# Shaping a nanobody against an anti-sigma factor antagonist

Our starting design is a nanobody that sits against a mostly helical face of its target, an anti-sigma factor antagonist from the PVC group. Every structure and outcome here is computed rather than observed.

The target: MKIEVRNESGVAIIKPDGRMDFNALSEFTGALNRSIQEGANKILIDFSSLEYMSSAGIRALMEGMKRLEPRHGVMAFCDLHPQIKELFEVVQLNKIFPIYSSEFEALDALMS

The starting nanobody: EVQLVESGGGLVQAGGSLRLSCVASGIDIDDEIMAWYRQPPGNERDWVATIYEDLTFYADSVKGRFTVSRDNAKNTLYLQMNSLEPEDTATYYCWDLDYFIWGQGTLVTVSS

Modelled complex:
Amino acid sequence: MKIEVRNESGVAIIKPDGRMDFNALSEFTGALNRSIQEGANKILIDFSSLEYMSSAGIRALMEGMKRLEPRHGVMAFCDLHPQIKELFEVVQLNKIFPIYSSEFEALDALMS
Amino acid sequence: EVQLVESGGGLVQAGGSLRLSCVASGIDIDDEIMAWYRQPPGNERDWVATIYEDLTFYADSVKGRFTVSRDNAKNTLYLQMNSLEPEDTATYYCWDLDYFIWGQGTLVTVSS
């Protein structure tokens, strides 16, 4: 799995590409933790190229939010594939995290 | 065998309080993502609260009135419900993410 990390207008954007299985989870978690350690308070995860995520992936997202909460940080998502969107809806992550249909809409909302 | 058993429901007057318990067996709950849901009579199940470690999240309709917590030594999940209103009348269920299992539920009736 490849992970692109960039910064746009004060938002750290993390874009995993491929499948978030057991082998790839540590790479994703590392990228997420490094962005937080570097002071990111607004994190957008672009799921446009993510095809699969397990419950361990959900735990990684919750751990990231736990680290952001004391700093009043925000973790948001965009471009969920149908399978990932269904997973978020089944576990009600769509009620916990902001989810946008595009990176543009997400950045517009996060910069408000 | 993994089982979740809810208890503590009953009839309570509006403005009252109630604490629900969910005892788990067959799993340790200490690092599980767990939730409370409720099903009002004749309606679909609604999300109430989620807990993972020290992180808690609540539906807007219960924020400030309900508190989810757990006691790992007793392997028990709790829902403290304060300032109860008639619209809180429902069968309450606990739920575990990894096992995708529900308890049998406990009925809460709030009279005006």

We number each chain sequentially, without an antibody scheme. In the binder's CDR1, Ile33 rests on target Arg59. CDR2 covers target Met62, Glu63, Lys66 and Ile96, while CDR3 reaches Ser55, Ile58, Arg59, Val90 and Val91. The framework joins in, with Trp47 against target Gln92, Lys95 and Ile96.

## Round 1: p.Asp30Glu, p.Leu55Met, p.Phe57Ile

The variant with p.Asp30Glu, p.Leu55Met and p.Phe57Ile is expected to bind about as well as the starting design, so we keep the original.

In CDR2, Met55 retains leucine's contact with target Lys66 and adds Met62 and Met65. Ile57 touches target Met65, where phenylalanine touched Met62 and Ile96. Binder position 30 has no steady partner either way. Gains and losses may simply cancel.

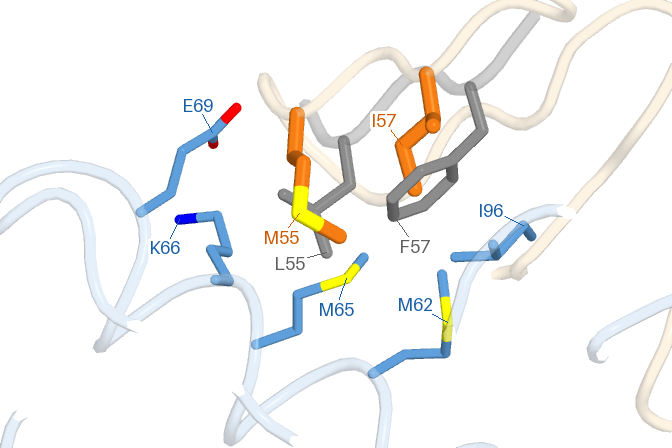
Here are p.Leu55Met and p.Phe57Ile near target Met62, Met65, Lys66 and Ile96, with old side chains gray, new ones orange and target residues blue. The close-ups each come from a single predicted structure, whose polar contacts are dashed; the description keeps to bonds found in a majority of the models.

## Round 2: p.Asp31Asn, p.Glu53Lys, p.Leu55Met

With p.Asp31Asn, p.Glu53Lys and p.Leu55Met, the predicted hold is firmer than the starting design's, and we carry all three forward.

Look at the charges. Binder Glu53 pairs with target Lys66 but also lies near the negative Glu63. Lys53 turns that likely repulsion into a salt bridge with Glu63. This plausibly helps, though we cannot separate it from its companions: Met55 adds target Met62, and Asn31 preserves a backbone hydrogen bond to target Arg59.

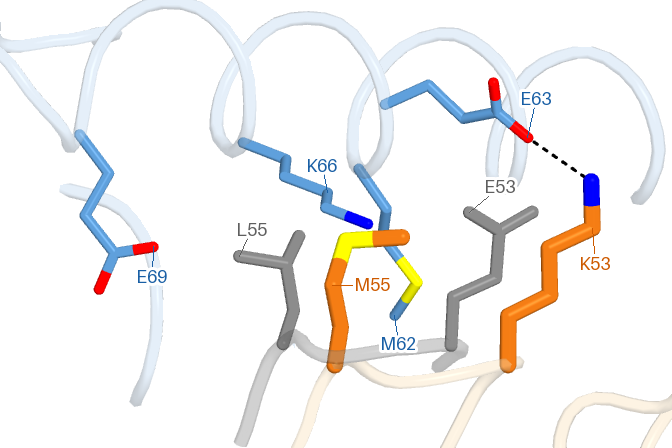
We see p.Leu55Met and p.Glu53Lys beside target Met62, Glu63 and Lys66.

## Round 3: p.Ile33Trp, p.Asp54Trp, p.Phe57Trp

The binder with p.Ile33Trp, p.Asp54Trp and p.Phe57Trp is a far weaker predicted hit than the best design so far.

It has no reliable pose, so we reason from what is replaced. Binder Ile33 nestles against target Ile58, Arg59 and Met62; Asp54 pairs with target Lys66; Phe57 touches target Met65 and Ile96. Three tryptophans may be too bulky, and one removes a paired charge.

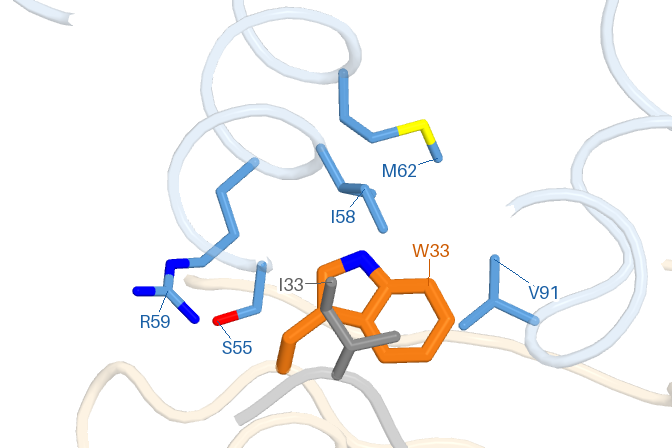
This is p.Ile33Trp among target Ile58, Arg59 and Met62.

## Round 4: p.Ile33Glu, p.Lys53Asn, p.Asp98Tyr

Now p.Ile33Glu, p.Lys53Asn and p.Asp98Tyr, and their computed consequence for complex formation: a large loss against the best design so far.

This variant cannot be placed with confidence. A charge replaces the binder's hydrophobic Ile33, while the charges that pair Lys53 with target Glu63 and Asp98 with target Arg59 disappear. Any of these could contribute.

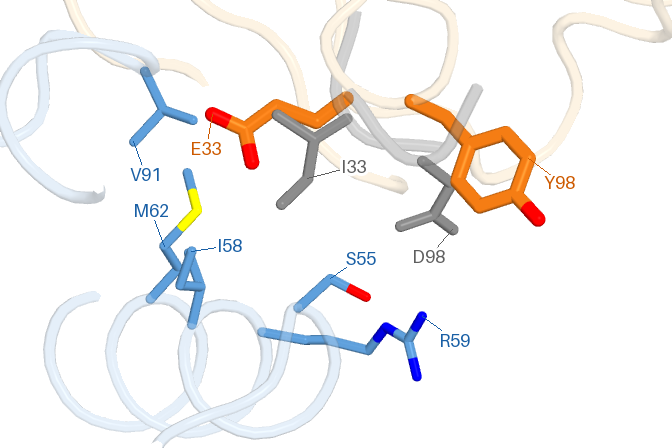
Target Ser55, Ile58 and Arg59 appear with p.Ile33Glu and p.Asp98Tyr.

## Round 5: p.Ile33Thr, p.Trp95Phe, p.Asp98Gln

After p.Ile33Thr, p.Trp95Phe and p.Asp98Gln, modelled binding deteriorates sharply from the best design so far.

The pose is again uncertain. Threonine is smaller and more polar than isoleucine, phenylalanine offers less surface to target Val90 and Val91, and glutamine cannot form a salt bridge with target Arg59. Perhaps these costs add up.

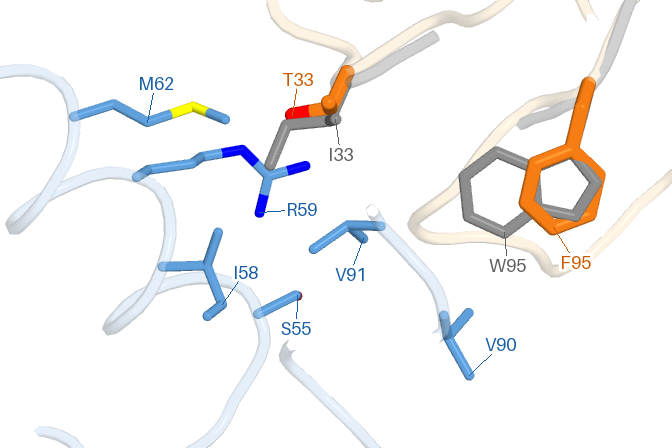
Laid onto the earlier design's pose, p.Ile33Thr and p.Trp95Phe appear with target Ile58, Arg59, Val90 and Val91.

## Round 6: p.Phe57Ile, p.Tyr99Thr, p.Phe100Lys

Our calculations indicate that p.Phe57Ile, p.Tyr99Thr and p.Phe100Lys together favor complex formation, giving a new best design so far.

Binder position 57 keeps target Ile96 and trades Met65 for Lys95. In CDR3, position 99 remains without a steady partner, and position 100 gives up target Val90. Meanwhile, target Val91 loses binder Trp95 but gains Ile33 and Thr50, which also hydrogen-bonds to its backbone. Shedding aromatic bulk may let the nanobody settle better, but no single substitution can take the credit.

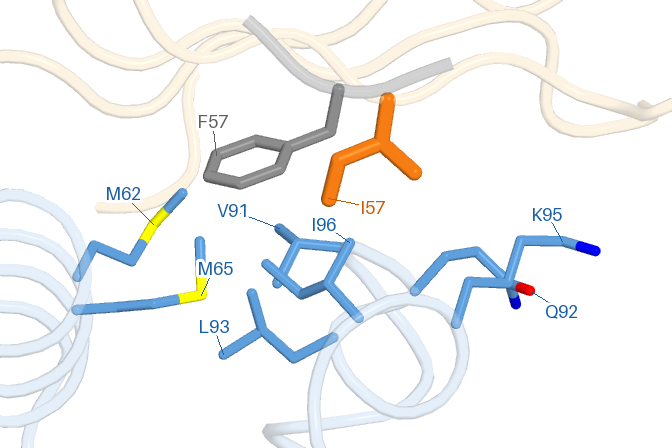
Here p.Phe57Ile is drawn with target Met65, Val91, Lys95 and Ile96.

## Round 7: p.Asp98Ile

The p.Asp98Ile variant is expected to bind more weakly than the best design so far.

Asp98, in CDR3, hydrogen-bonds to target Ser55. Isoleucine touches target Ser55, Ala56 and Arg59, but its side chain cannot make that bond, and binder Thr50 loses its packing against target Val91. Added hydrocarbon seems a poor exchange for a carboxylate beside a serine and an arginine.

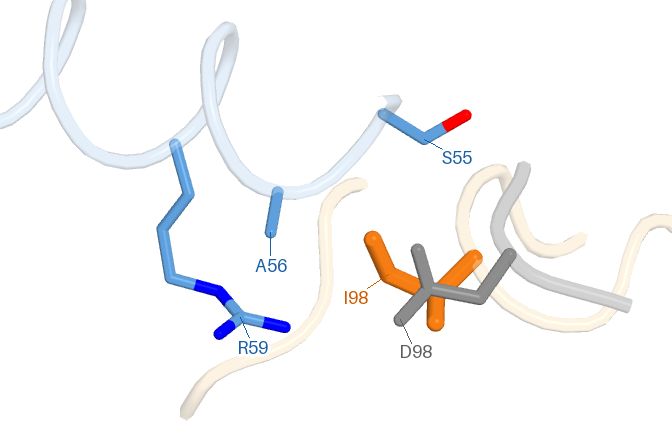
We see p.Asp98Ile beside target Ser55, Ala56 and Arg59.

## Round 8: p.Ile57Glu

Judged against the best design so far, the p.Ile57Glu variant's predicted hold is looser.

Both side chains touch target Lys95 and Ile96. You might expect glutamate to pair with the lysine, but no salt bridge appears, and an unpaired charge against Ile96 is probably costly. Binder Thr50 again stops packing against target Val91.

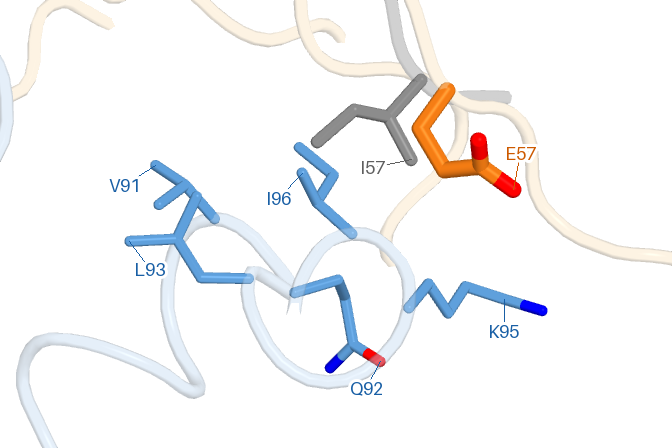
This view shows p.Ile57Glu near target Lys95 and Ile96.

## Round 9: p.Tyr52His, p.Asp54Glu, p.Ile57Tyr

With p.Tyr52His, p.Asp54Glu and p.Ile57Tyr, we have a much weaker computed hit than the best design so far.

All three lie in CDR2. His52 keeps tyrosine's hydrogen bond to target Glu63 but no longer packs against that residue. Glu54, though still negative, loses the salt bridge to target Lys66, and Tyr57 exchanges target Lys95 for Met62. Side-chain length and shape seem to matter here, though the blame cannot be divided.

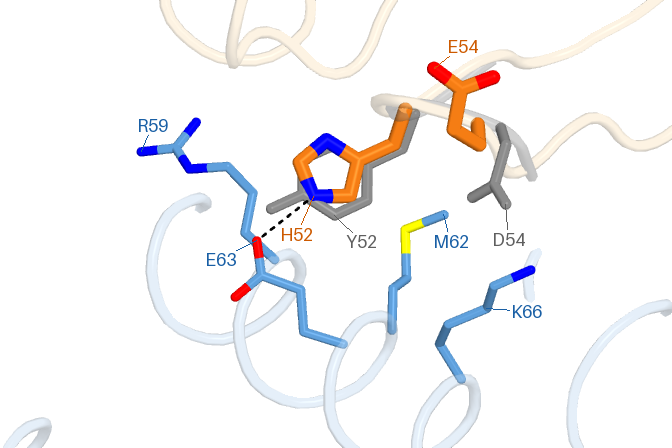
Target Arg59, Met62, Glu63 and Lys66 accompany p.Tyr52His and p.Asp54Glu.

## Round 10: p.Tyr52Ala, p.Lys53His, p.Leu97Gly

For p.Tyr52Ala, p.Lys53His and p.Leu97Gly, the predicted consequence is a large loss in complex formation relative to the best design so far.

No dependable pose emerges. Alanine removes the ring lying across target Arg59, Met62 and Glu63, and histidine, mostly neutral, is a poorer partner for Glu63. Glycine deletes the CDR3 side chain touching target Ser55, Leu87 and Val91. Both loops probably lose support.

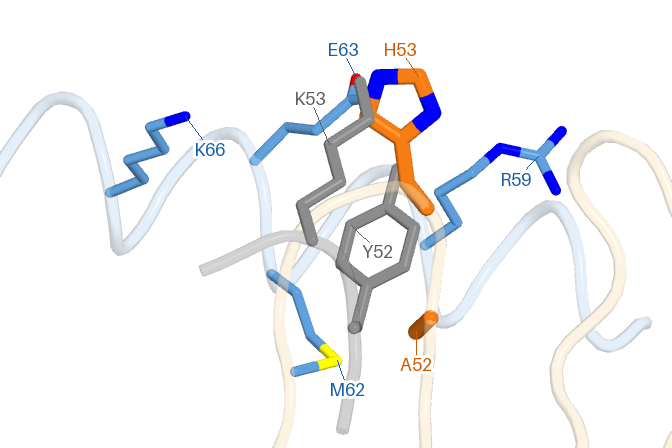
Here are p.Tyr52Ala and p.Lys53His with target Arg59, Met62 and Glu63.

## Round 11: p.Ile33Met

After p.Ile33Met, predicted binding declines from the best design so far.

Methionine keeps target Ile58 and Val91 but swaps Arg59 for Met62. Elsewhere, binder Ile57 leaves target Lys95 and some new packing appears, so the contacts give no clear explanation. Branched isoleucine may fit this spot better than a longer, more flexible chain.

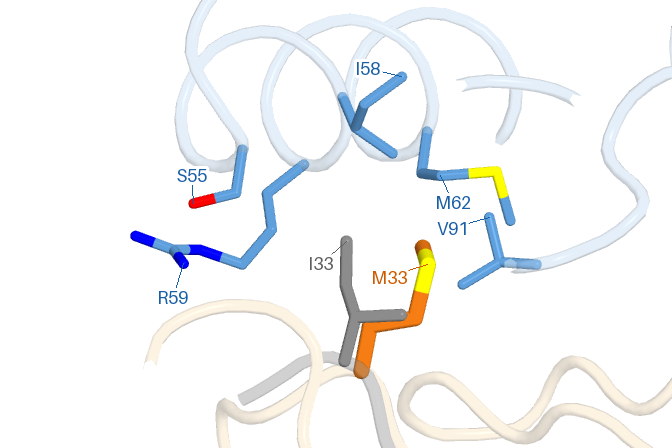
We see p.Ile33Met among target Ile58, Arg59, Met62 and Val91.

## Round 12: p.Ile33Ser, p.Met55Val, p.Tyr58Asn

Our calculations indicate that p.Ile33Ser, p.Met55Val and p.Tyr58Asn strongly disfavor complex formation compared with the best design so far.

We have no trustworthy pose. Serine probably cannot replace isoleucine's packing against target Ile58, Arg59 and Val91, and valine may fall short of methionine's reach to target Met62 and Lys66. Binder Tyr58 only grazes target Lys95, though its replacement could matter too.

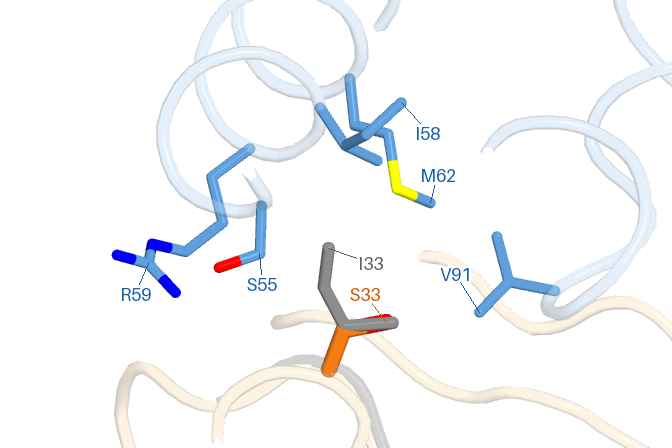
Superimposed on the earlier design's pose, p.Ile33Ser appears with target Ile58, Arg59 and Val91.

## Round 13: p.Asn31Asp, p.Met55Leu, p.Thr99Ser

The variant with p.Asn31Asp, p.Met55Leu and p.Thr99Ser is predicted to bind more weakly than the best design so far.

Binder position 31 only brushes target Arg59 either way, and position 99 still has no steady partner. The clearest change is at Leu55, which keeps target Met62 but leaves Lys66 for Met65 and Ile96. Methionine may suit this position better, although the round does not isolate it.

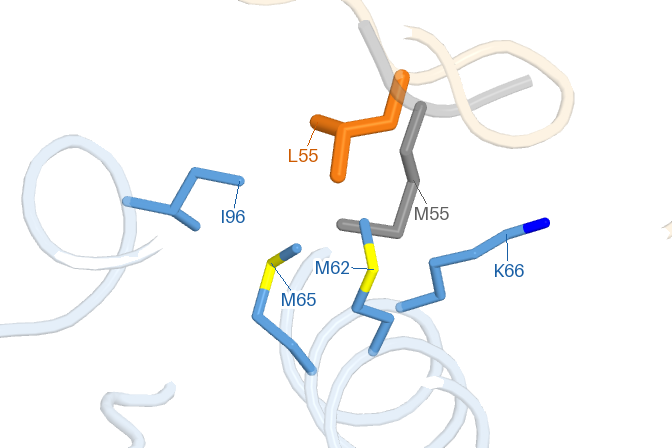
This is p.Met55Leu beside target Met62, Met65, Lys66 and Ile96.

## Round 14: p.Ile33Arg, p.Leu97Phe, p.Asp98Glu

With p.Ile33Arg, p.Leu97Phe and p.Asp98Glu, the modelled hold is far looser than that of the best design so far.

The placement is unreliable, so we can only suggest causes. Arginine would bring positive charge toward target Arg59, phenylalanine could crowd target Leu87 and Val91, and the longer glutamate might disturb the hydrogen bond to target Ser55.

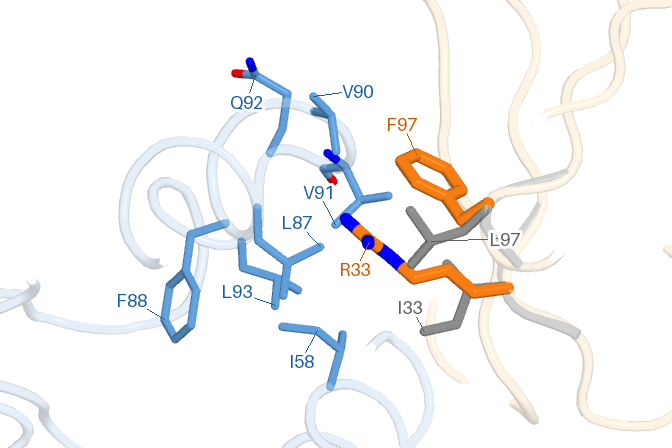
Overlaid on the earlier design's pose, p.Ile33Arg and p.Leu97Phe appear with target Ile58, Leu87 and Val91.

## Round 15: p.Glu32Leu

The binder with p.Glu32Leu is a stronger predicted hit than the best design so far, and we keep it.

Glu32, in CDR1, only skims target Arg59 by now, and leucine makes no steady contact at all. Binder Leu97 gains target Ile58, but that also happens in several variants that fare worse. The contacts do not explain this gain.

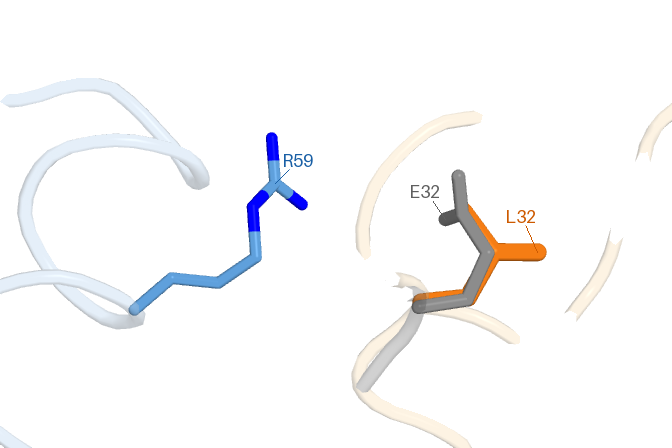
Here p.Glu32Leu is shown with target Arg59.

## Round 16: p.Leu97Asp

Now p.Leu97Asp, and its computed consequence for complex formation: a large loss against the best design so far.

Binder Leu97 lies against target Ser55, Ile58, Leu87 and Val91. Aspartate gains hydrogen bonding to Ser55 and a salt bridge with target Arg59, but abandons the hydrophobic patch. Farther away, binder Ile57 and Asp60 lose target Lys95, and Thr50 stops packing against target Val91. The new polar bonds apparently cannot repay those losses.

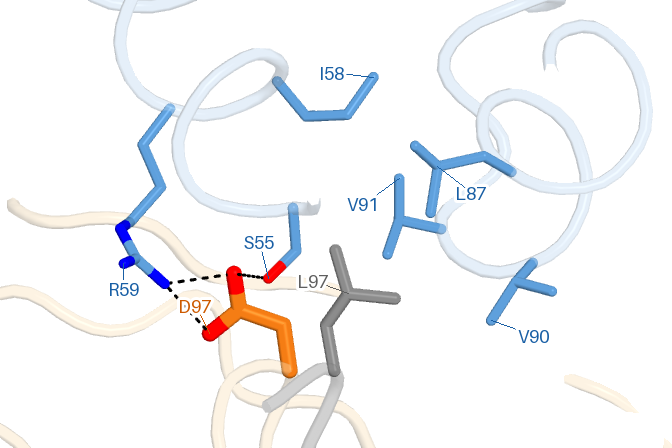
We see p.Leu97Asp with target Ser55, Ile58, Arg59, Leu87 and Val91.

## The resulting design

The overall best comes from round 15 and is predicted to bind far better than the start. It carries p.Asp31Asn, p.Glu32Leu, p.Glu53Lys, p.Leu55Met, p.Phe57Ile, p.Tyr99Thr and p.Phe100Lys.

Its sequence: EVQLVESGGGLVQAGGSLRLSCVASGIDIDNLIMAWYRQPPGNERDWVATIYKDMTIYADSVKGRFTVSRDNAKNTLYLQMNSLEPEDTATYYCWDLDTKIWGQGTLVTVSS

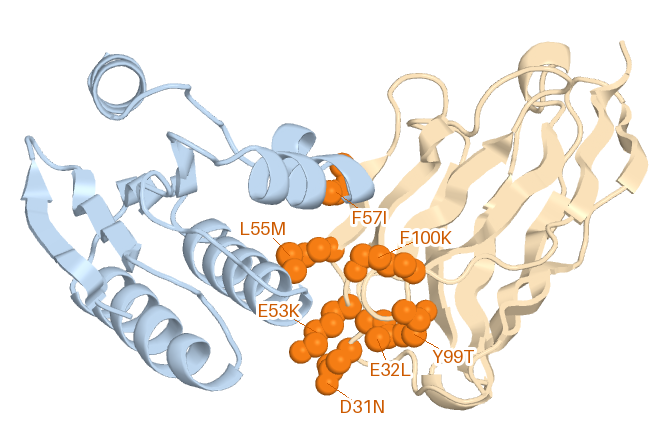
The whole complex shows the target in pale blue and the binder in pale orange, with side chains that differ from the start as orange spheres.

## What does this target want?

The predictions favor medium-sized, branched hydrophobic side chains against target Ile58 and Val91, supplied by binder Ile33 and Leu97. Binder Trp95 and Thr50 also meet Val91. Against target Lys95 and Ile96, they prefer isoleucine to glutamate at binder position 57.

Around that center, they favor matched polar partners: binder Asp98 for target Ser55 and Arg59, Tyr52 and Lys53 for target Glu63, and Asp54 for target Lys66, with flexible Met55 spanning target Met62 and Lys66. Of these, only Asp98 is tested alone.

They disfavor trading Leu97's packing for charge, or Asp98's hydrogen bond for hydrocarbon. They also favor leaving Ile33 in place: every variant that changes it fares worse, even when methionine is the only substitution.